# Substitutions in a minibinder against a Tol-Pal system-associated acyl-CoA thioesterase

Target sequence: MLGRFDKSAEGTRHLFPLPVYWEDTDAGGIVYYANYLKFTERARTDMLRGLGINQQMMMEEEGANFVVRACEIEYLRPAKMEDELEIVTRVTDLRGASLRMAQNIYRGGDLLVETRVRVACLDAEGRPQRLSSAINDKFNAILGCSAVPNETVVGEE

Starting binder sequence: SWLGMRLRIEDLGDGAAVVVLEGVPEELVDADEEDARRLAERMAGAPARDVSVEREKRPDGVTIRASATKEES

Here is the predicted structure of the unmutated complex.
């Protein structure tokens, strides 16, 4: 596990270091906007490993896998070649078959990109499947309170 | 400037997906349309059909909306 967990006022955070390479940038040395999706995906994968969630075993034993159902990204400041980024992930909401995460990207304490994702647990037919109690407990242990005022959430369990 | 650009992706279920880019500078619209198209196709599931891409000028830049539906096979 490359990342680490620490405690904050908003709950437990996962901190994932990610250096920018030329392959991540366009001709101007600025990270191509779609590549942030790959950065946040790597951070989520590392967090799951750190929680002891084996996605292969989820598939084999429970017939379940995680799928990103929605993602919103706001690009505040550019990341560039040789920047050393830190991706901070928090679980902000936990439902029976889904969860929400905030994934923010920093450079030296400066916020560059804000991301919010909604992840669903699906069966082999693509239908919602409730998280096992073991996986639910792991997410509950790091679940934080959202700092954002209540938002209307439609269509989730 | 790409500053303030926003990306939203939704998997609508049943192999359908939508990608919206907001605040796109006019000089980048052609490239970003193609990227939005490819991202919508990937989210819906390759191969895709019923792919559409629309653009609309707005005060904060161009809004690009791409949608795709997975080809049934």
């Amino acid at each position: 596990m490359l990342g680490r967990f620490d405690k904050s006022a908003e709950g437990t955070r996962h901190l994932f270091p990610l250096p920018v390479y030329w392959e991540d940038t366009d001709a101007g040395g600025i990270v191509y906007y779609a590549n942030y999706l790959k950065f946040t995906e790597r951070a989520r994968t590392d967090m799951l490993r750190g929680l002891g969630i084996n996605q292969q075993m989820m598939m084999e034993e429970e017939g379940a896998n995680f799928v990103v159902r929605a993602c919103e990204i706001e690009y505040l400041r550019p990341a560039k070649m040789e920047d050393e980024l830190e991706i901070v992930t928090r679980v902000t909401d936990l439902r029976g078959a889904s969860l929400r995460m905030a994934q923010n990207i920093y450079r030296g304490g400066d916020l560059l990109v804000e991301t919010r994702v909604r992840v669903a647990c699906l069966d082999a037919e693509g239908r919602p499947q409730r998280l096992s109690s073991a996986i639910n407990d792991k997410f509950n242990a790091i679940l934080g309170c959202s700092a954002v005022p209540n938002e209307t959430v439609v269509g989730e369990e | 400037s790409w500053l303030g650009m926003r990306l939203r992706i939704e998997d609508l279920g049943d192999g359908a997906a939508v990608v919206v880019l907001e605040g796109v500078p006019e000089e980048l619209v052609d490239a970003d349309e193609e990227d939005a198209r490819r991202l919508a196709e990937r989210m819906a599931g390759a191969p895709a059909r019923d792919v559409s891409v629309e653009r609309e000028k707005r005060p904060d830049g161009v809004t690009i909306r791409a949608s795709a539906t997975k080809e049934e096979s």

The target was the Tol-Pal system-associated acyl-CoA thioesterase from Alphaproteobacteria. Its site combined a strand running from Val68 to Tyr75, a helical surface bearing Tyr33, Tyr36 and Leu37, and loops carrying Ile30, Val31, Tyr32 and Pro78.

The 73-residue binder paired its first strand with that target strand, through backbone hydrogen bonds to Arg69, Cys71, Ile73 and Tyr75. Its first helix lay against target Tyr32 and Leu37. All structures and outcomes were computed, and none was tested by experiment. Each round applied one or more substitutions to the current lead, the best design up to that point, and was judged against it.

## The helix contact and the paired strand

Round 1 changed binder Asp32 to Phe in the first helix, where the aspartate had only grazed target Tyr33. Predicted binding was greatly improved, and the variant became the current lead. Phe32 packed against target Tyr32 and Tyr33. Binder Trp2 also gained contact with target Tyr32, and binder Asp35 formed a hydrogen bond to target Tyr33. The phenyl ring probably covered these tyrosines in a way that a short, charged side chain could not.

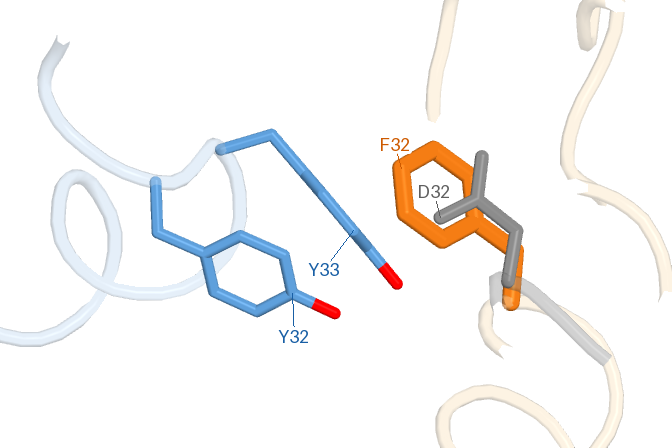
Binder Asp32 to Phe beside target Tyr32 and Tyr33, with the old side chain in gray, the new one in orange and target residues in blue. Only one of the repeated predictions is pictured each time, with dashes for its possible hydrogen bonds; the text counts only contacts that most of the models share.

Round 2 combined Leu7 to Ile in the binder's first strand with Phe32 to Met. Leu7 had rested on target Leu37 and Ile73, and Phe32 on target Tyr32 and Tyr33. The variant came out far behind in the prediction. Ile7 kept its backbone bond but packed against target Tyr33 and Tyr75 instead, while Met32 reached only Tyr33. Either the altered branching or the missing ring could have spoiled the fit.

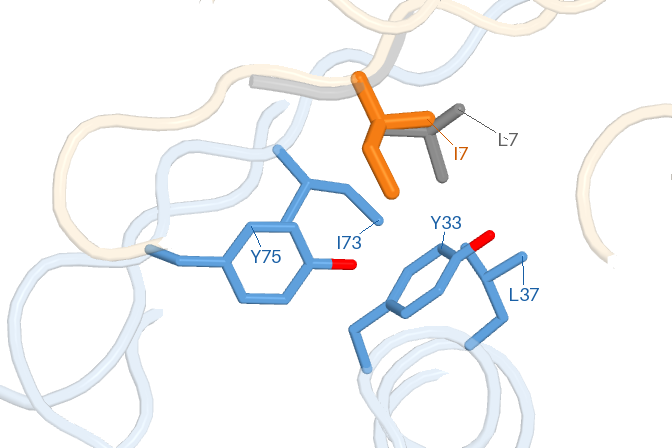
Binder Leu7 to Ile, with target Tyr33, Leu37, Ile73 and Tyr75.

Round 3 changed a stretch of the binder strand: Leu7 to Met, Arg8 to Glu, Ile9 to Tyr and Glu10 to Trp. On the target, Leu7 had contacted Leu37 and Ile73, Arg8 had lain against Glu72, and Ile9 against Leu37, while Glu10 made only glancing contacts. Predicted affinity was much lower. Despite added packing, Glu8 sat close to the like charge of target Glu72, and binder Asp11 lost its salt bridge to target Arg69. These electrostatic costs may have outweighed the new contacts.

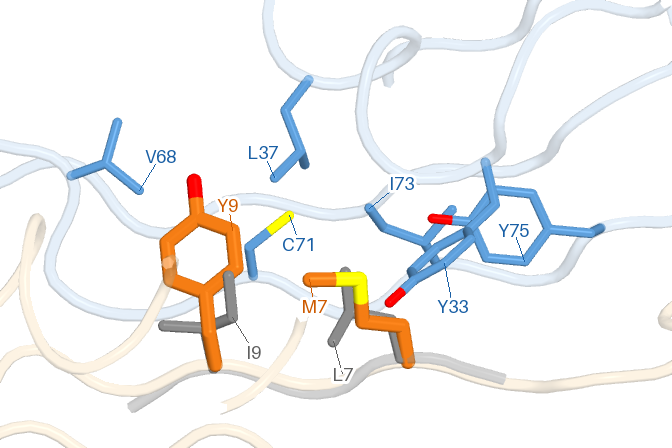
Binder Leu7 to Met and Ile9 to Tyr, with target Tyr33, Leu37, Val68, Cys71, Ile73 and Tyr75.

In round 4, binder Ile9 to Arg was paired with Leu21 to Glu in the second strand. The old residues had touched target Leu37 and Tyr33, respectively. Predicted binding was sharply reduced. The binder could not be placed reliably, so no new contacts could be assigned. A carboxylate in place of the leucine beside target Tyr33 was one plausible cause, although the substitutions were not separated here.

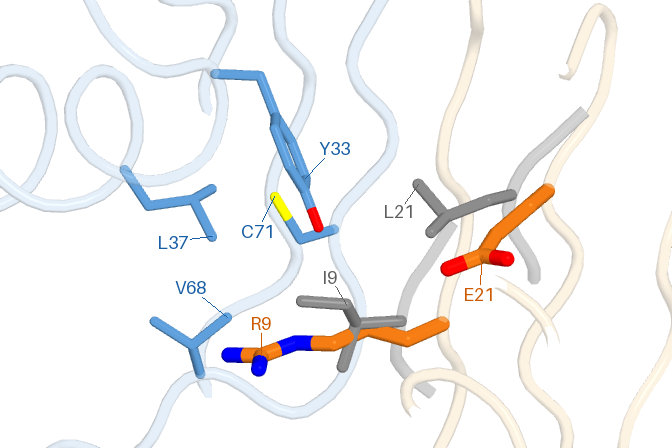
Binder Ile9 to Arg and Leu21 to Glu, with target Tyr33, Leu37, Val68 and Cys71.

Round 5 introduced Leu7 to Arg, Glu10 to Ile, Asp11 to Met and Leu21 to Gln. The two binder leucines had between them covered target Tyr33, Leu37 and Ile73, Asp11 had paired with target Arg69, and Glu10 had made little contact. This set fell far behind in the prediction, again without a trustworthy model of the complex. Polar groups at nonpolar contacts and removal of the salt-bridging aspartate could both have contributed.

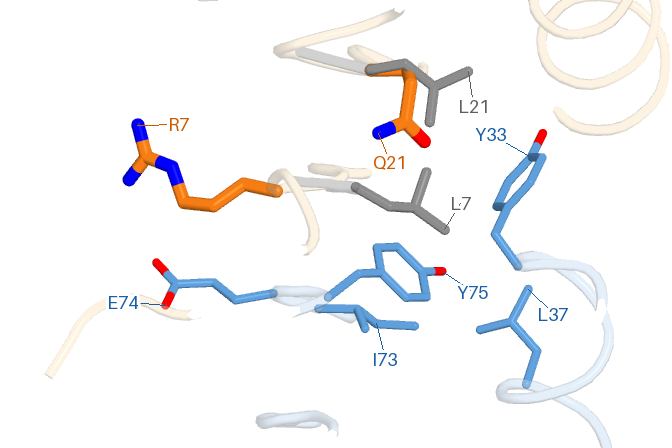
Binder Leu7 to Arg and Leu21 to Gln, laid onto the earlier design's pose, with target Tyr33, Leu37, Ile73, Glu74 and Tyr75.

Round 6 made the binder substitutions Ile9 to Thr, Asp11 to Phe, Phe32 to Tyr and Asp35 to Arg. Ile9 had contacted target Leu37, Asp11 target Arg69, and both helix residues target Tyr32 and Tyr33. The combination was predicted to destabilize the complex strongly. Salt bridges formed from binder Arg35 to target Asp26 and from binder Glu10 to target Arg118. However, Thr9 no longer reached Leu37, the Arg69 salt bridge disappeared, and the new tyrosine packed only against Tyr33. Binder Gly4 also lost its backbone bond to target Tyr75. The new charge pairs apparently could not offset these losses.

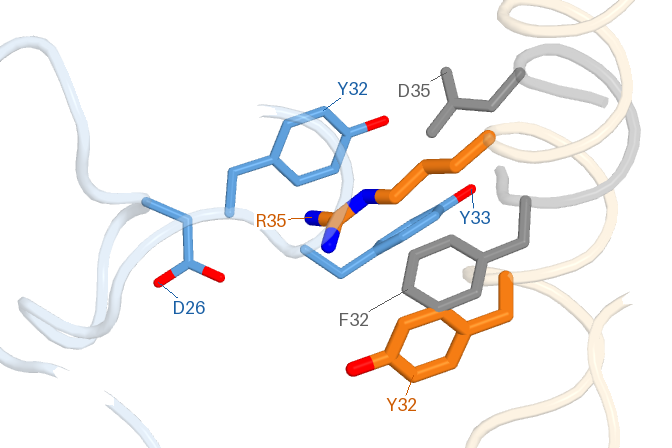
Binder Asp35 to Arg and Phe32 to Tyr, with target Asp26, Tyr32 and Tyr33.

## The N-terminal loop and neighboring contacts

Round 7 changed binder Trp2 to Tyr and Ile9 to Met. Trp2, in the N-terminal loop, had lain against target Tyr32, Tyr33 and Tyr75, and Ile9 against target Leu37. Predicted affinity was higher, and both substitutions were carried forward. Tyr2 kept the aromatic contacts, added target Ile30, and hydrogen-bonded to the backbone of target Val31 and Tyr33. Met9 packed against target Leu37 and Cys71, and binder Glu10 gained a salt bridge to target Arg118. The tyrosine hydroxyl may have helped by anchoring the ring to the target backbone.

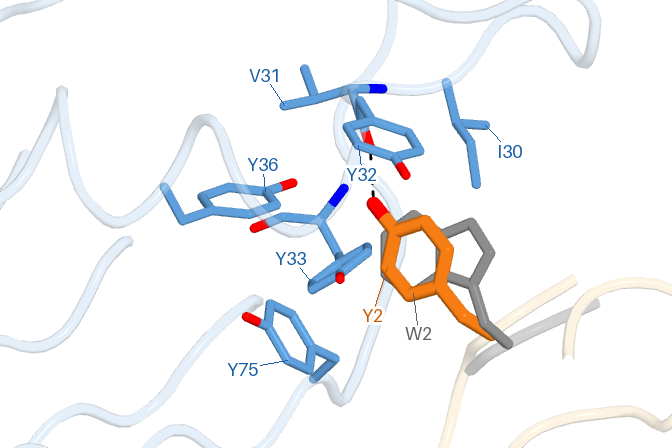
Binder Trp2 to Tyr, with target Ile30, Val31, Tyr32, Tyr33, Tyr36 and Tyr75.

Round 8 tested Met5 to Pro with Met9 to Glu in the binder strand. Met5 had packed against target Tyr33 and Tyr75 and shared a backbone bond with Tyr75, while Met9 had contacted target Leu37 and Cys71. Predicted binding was greatly reduced, and no dependable pose emerged. Proline lacks a backbone amide hydrogen and may have disrupted strand pairing, though the glutamate could also have played a part.

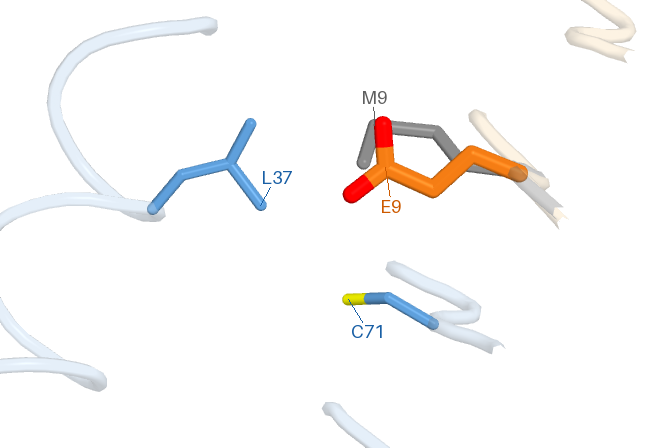
Binder Met9 to Glu, with target Leu37 and Cys71.

Round 9 combined binder Tyr2 to Trp with Phe32 to Asn. Both old rings had contacted target Tyr32 and Tyr33, and Tyr2 had also bonded to the target backbone. The prediction put this variant far behind. Trp2 packed against target Ile30, Tyr33 and Tyr75 without those backbone bonds, and Asn32 offered a hydrogen bond to Tyr33 in place of ring packing. Poorer coverage of the target tyrosines was a likely factor.

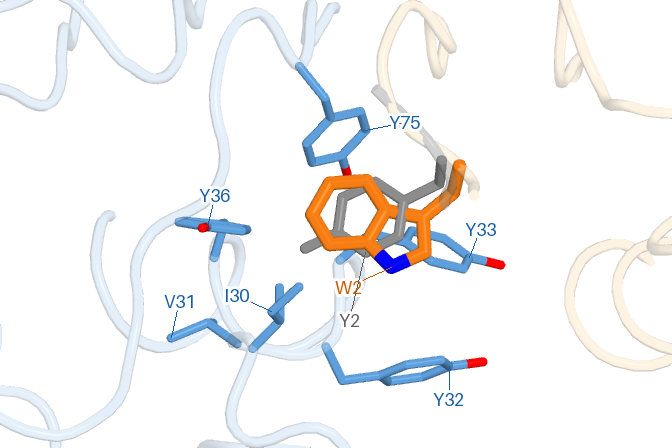
Binder Tyr2 to Trp, with target Ile30, Val31, Tyr32, Tyr33, Tyr36 and Tyr75.

Round 10 brought Tyr2 to Ser, Leu3 to Ala, Phe32 to Asp and Arg49 to Glu. The two binder rings had engaged target Tyr32 and Tyr33, Leu3 had touched target Arg77 and Pro78, and the loop residue Arg49 had no lasting contact. Predicted affinity was lower. Ser2 and Ala3 scarcely reached the target, which suggested a cost in lost packing. Asp32 hydrogen-bonded to target Tyr32 and Tyr33, perhaps partly compensating for the missing ring.

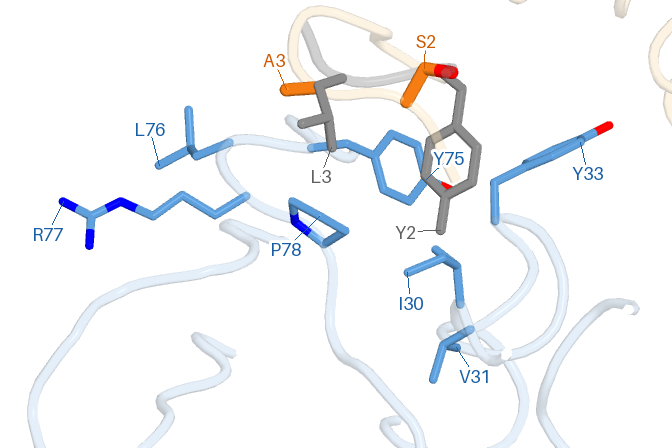
Binder Tyr2 to Ser and Leu3 to Ala, with target Ile30, Val31, Tyr33 and Tyr75 through Pro78.

Round 11 applied Leu3 to Ala, Leu28 to His, Leu39 to Met and Ser52 to Thr. Binder Leu3 had contacted target Arg77 and Pro78, and Leu39, in the first helix, target Leu37. Leu28 in that helix and Ser52 in the third strand had no persistent target contact. The set was predicted to stabilize the complex and became the current lead. Met39 packed against target Tyr33, and binder Tyr2 gained target Tyr36 and Pro78 while losing its bond to the Tyr33 backbone. Ala3 made little contact, and binder Leu7 lost target Leu37. The smaller Ala3 may have let Tyr2 settle more closely, but no single substitution could be credited.

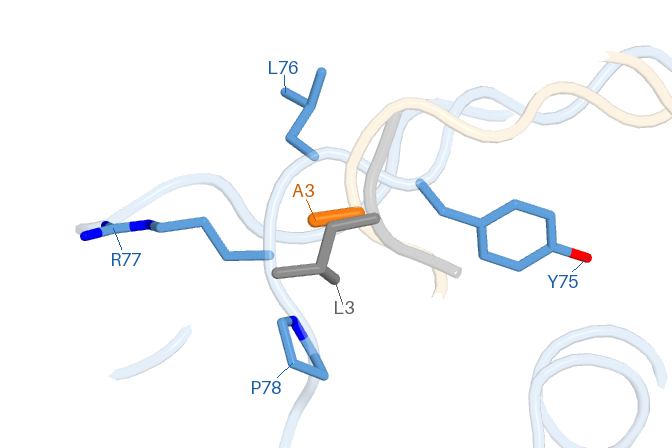
Binder Leu3 to Ala, with target Tyr75, Leu76, Arg77 and Pro78.

Round 12 changed binder Ala3 to Glu, Leu7 to Ile, Phe32 to Asn and Met39 to Gln. On the target, Ala3 had brushed Tyr75 and Leu76, Leu7 had contacted Ile73, Phe32 had covered Tyr32 and Tyr33, and Met39 had touched Tyr33. A large reduction in predicted binding followed. Ile7 gained packing, but Asn32 reached only Tyr33, and Glu3 and Gln39 hardly met the target. Binder Tyr2 also lost its bond to target Val31 and its contact with Tyr36, suggesting that the aromatic cluster had loosened.

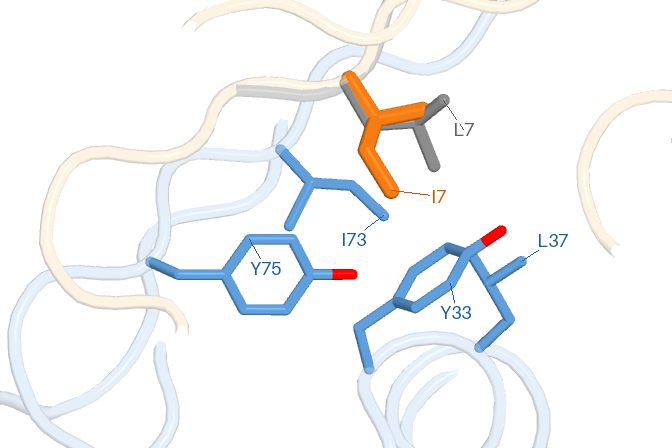
Binder Leu7 to Ile, with target Tyr33, Leu37, Ile73 and Tyr75.

## Side chains along the paired strand

Round 13 changed only binder Met5 to Tyr, at a position packed against target Tyr33 and Tyr75. The variant came out behind in the prediction. Tyr5 preserved those contacts, but binder Tyr2 lost its packing against target Tyr33, Tyr36 and Tyr75. The bulkier, more rigid side chain probably competed with Tyr2 for the same surface.

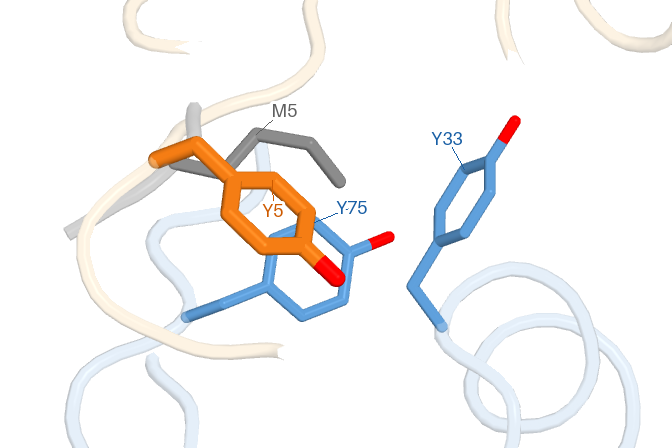
Binder Met5 to Tyr, with target Tyr33 and Tyr75.

In round 14, binder Glu10 to Gln replaced the salt-bridge partner of target Arg118. Predicted binding was essentially unchanged, and the current lead was kept. Gln10 only skimmed target Arg69 and Ala70, while binder Leu7 gained target Leu37 and Tyr75. Either the salt bridge contributed little or the added packing made up for it.

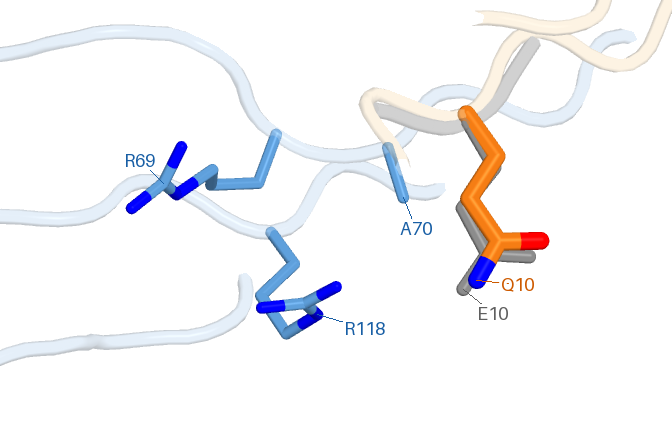
Binder Glu10 to Gln, with target Arg69, Ala70 and Arg118.

Round 15 paired binder Arg6 to Lys with Ser73 to Asn. Arg6 had lain against target Glu74, and the terminal serine had no regular contact. The variant came out about level in the prediction and was not adopted. Lys6 kept the Glu74 contact and Asn73 remained uninvolved, suggesting that either long, basic side chain suited position 6.

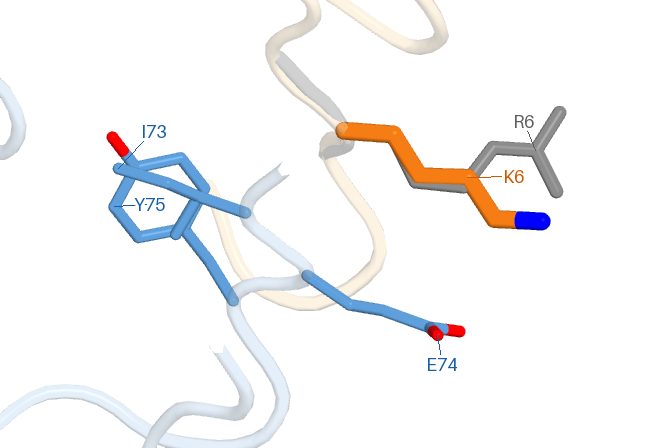
Binder Arg6 to Lys, with target Ile73, Glu74 and Tyr75.

Round 16 combined binder Arg6 to Lys, beside target Glu74, with Met9 to Ile. In the current lead, Met9 retained only its backbone bond to target Cys71. Predicted affinity stayed about the same, leaving the lead in place. Both contacts persisted and Ile9 reached target Leu37, while binder Glu10 lost its salt bridge and binder Leu21 its contact with target Tyr33. This neutral reversal at position 9 pointed to Tyr2 as the likelier source of the gain in round 7.

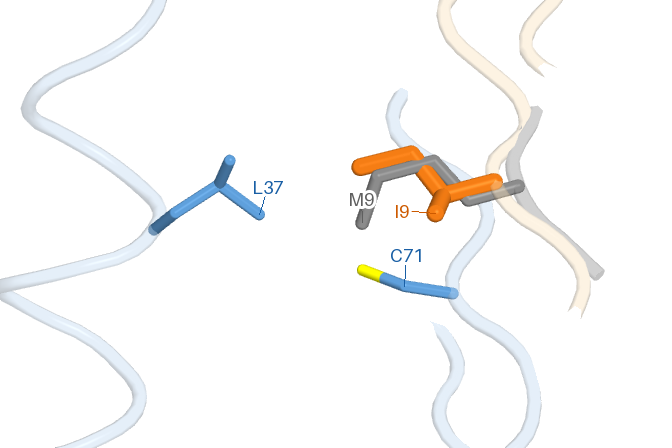
Binder Met9 to Ile, with target Leu37 and Cys71.

Round 17 introduced binder Leu7 to Lys and Phe32 to Leu. Leu7 had contacted target Ile73, and Phe32 target Tyr32 and Tyr33. The pair was predicted to destabilize the complex severely. Lys7 kept the Ile73 contacts, but Leu32 touched only Tyr33, and binder Tyr2 lost target Ile30, Tyr36 and its bond to Val31. Loss of the ring and a charge in nonpolar surroundings were both plausible causes.

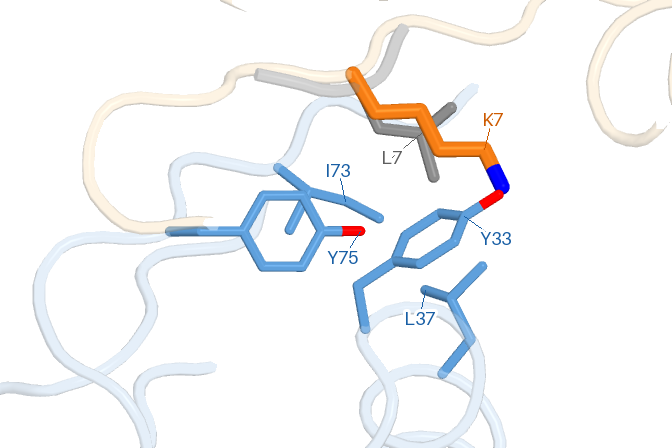
Binder Leu7 to Lys, with target Tyr33, Leu37, Ile73 and Tyr75.

Round 18 tested binder Met9 to Arg alone, at the backbone pairing with target Cys71. Predicted binding was about unchanged, and the current lead was retained. Arg9 kept that bond and packed against target Leu37, presumably through its aliphatic stem, while binder Met39 lost target Tyr33. This tolerance made Leu21 to Glu the likelier cause of the loss in round 4, although the backgrounds differed.

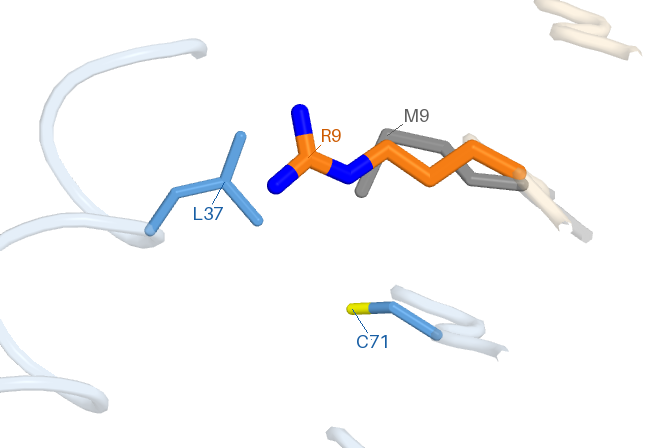
Binder Met9 to Arg, with target Leu37 and Cys71.

## The whole interface

The best design came from round 11. Relative to the start, it carried Trp2 to Tyr, Leu3 to Ala, Ile9 to Met, Leu28 to His, Asp32 to Phe, Leu39 to Met and Ser52 to Thr. Its predicted binding was greatly improved, and its interface was modelled with confidence.

Final binder sequence: SYAGMRLRMEDLGDGAAVVVLEGVPEEHVDAFEEDARRMAERMAGAPARDVTVEREKRPDGVTIRASATKEES

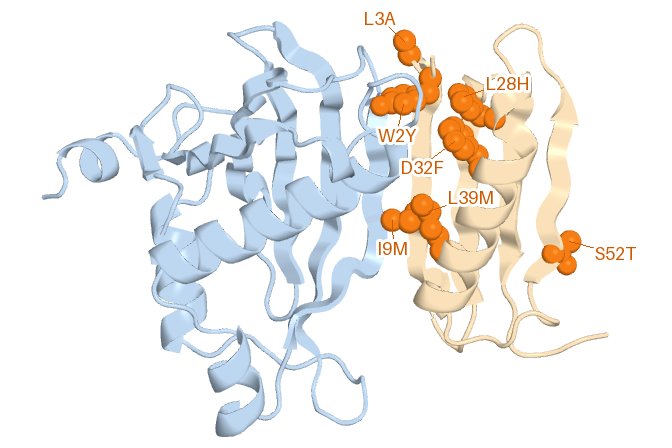
The whole final complex, with the target in pale blue, the binder in pale orange and side chains that differ from the start as orange spheres.

The predictions favored a binder that paired its backbone with the target strand from Arg69 to Tyr75 and covered target Tyr32 and Tyr33 with aromatic side chains. Phe at binder position 32 had the clearest support: it produced a large gain alone, and every variant replacing it fell behind, though always with other substitutions present. Tyr was favored at position 2, where it combined broad packing with a hydrogen bond to the backbone of target Val31. Binder Met5, Leu7, Leu21 and Met39 supplied nonpolar packing, Asp35 hydrogen-bonded to the two target tyrosines, and Asp11 paired with target Arg69.

Binder position 6 accepted Arg or Lys, position 9 Met, Ile or Arg, and position 10 Glu or Gln. The predictions disfavored a bulky tyrosine at position 5. On the weaker evidence of combined substitutions, they also argued against proline in the paired strand, polar or charged residues at binder positions 7 and 21, and an acidic residue facing target Glu72.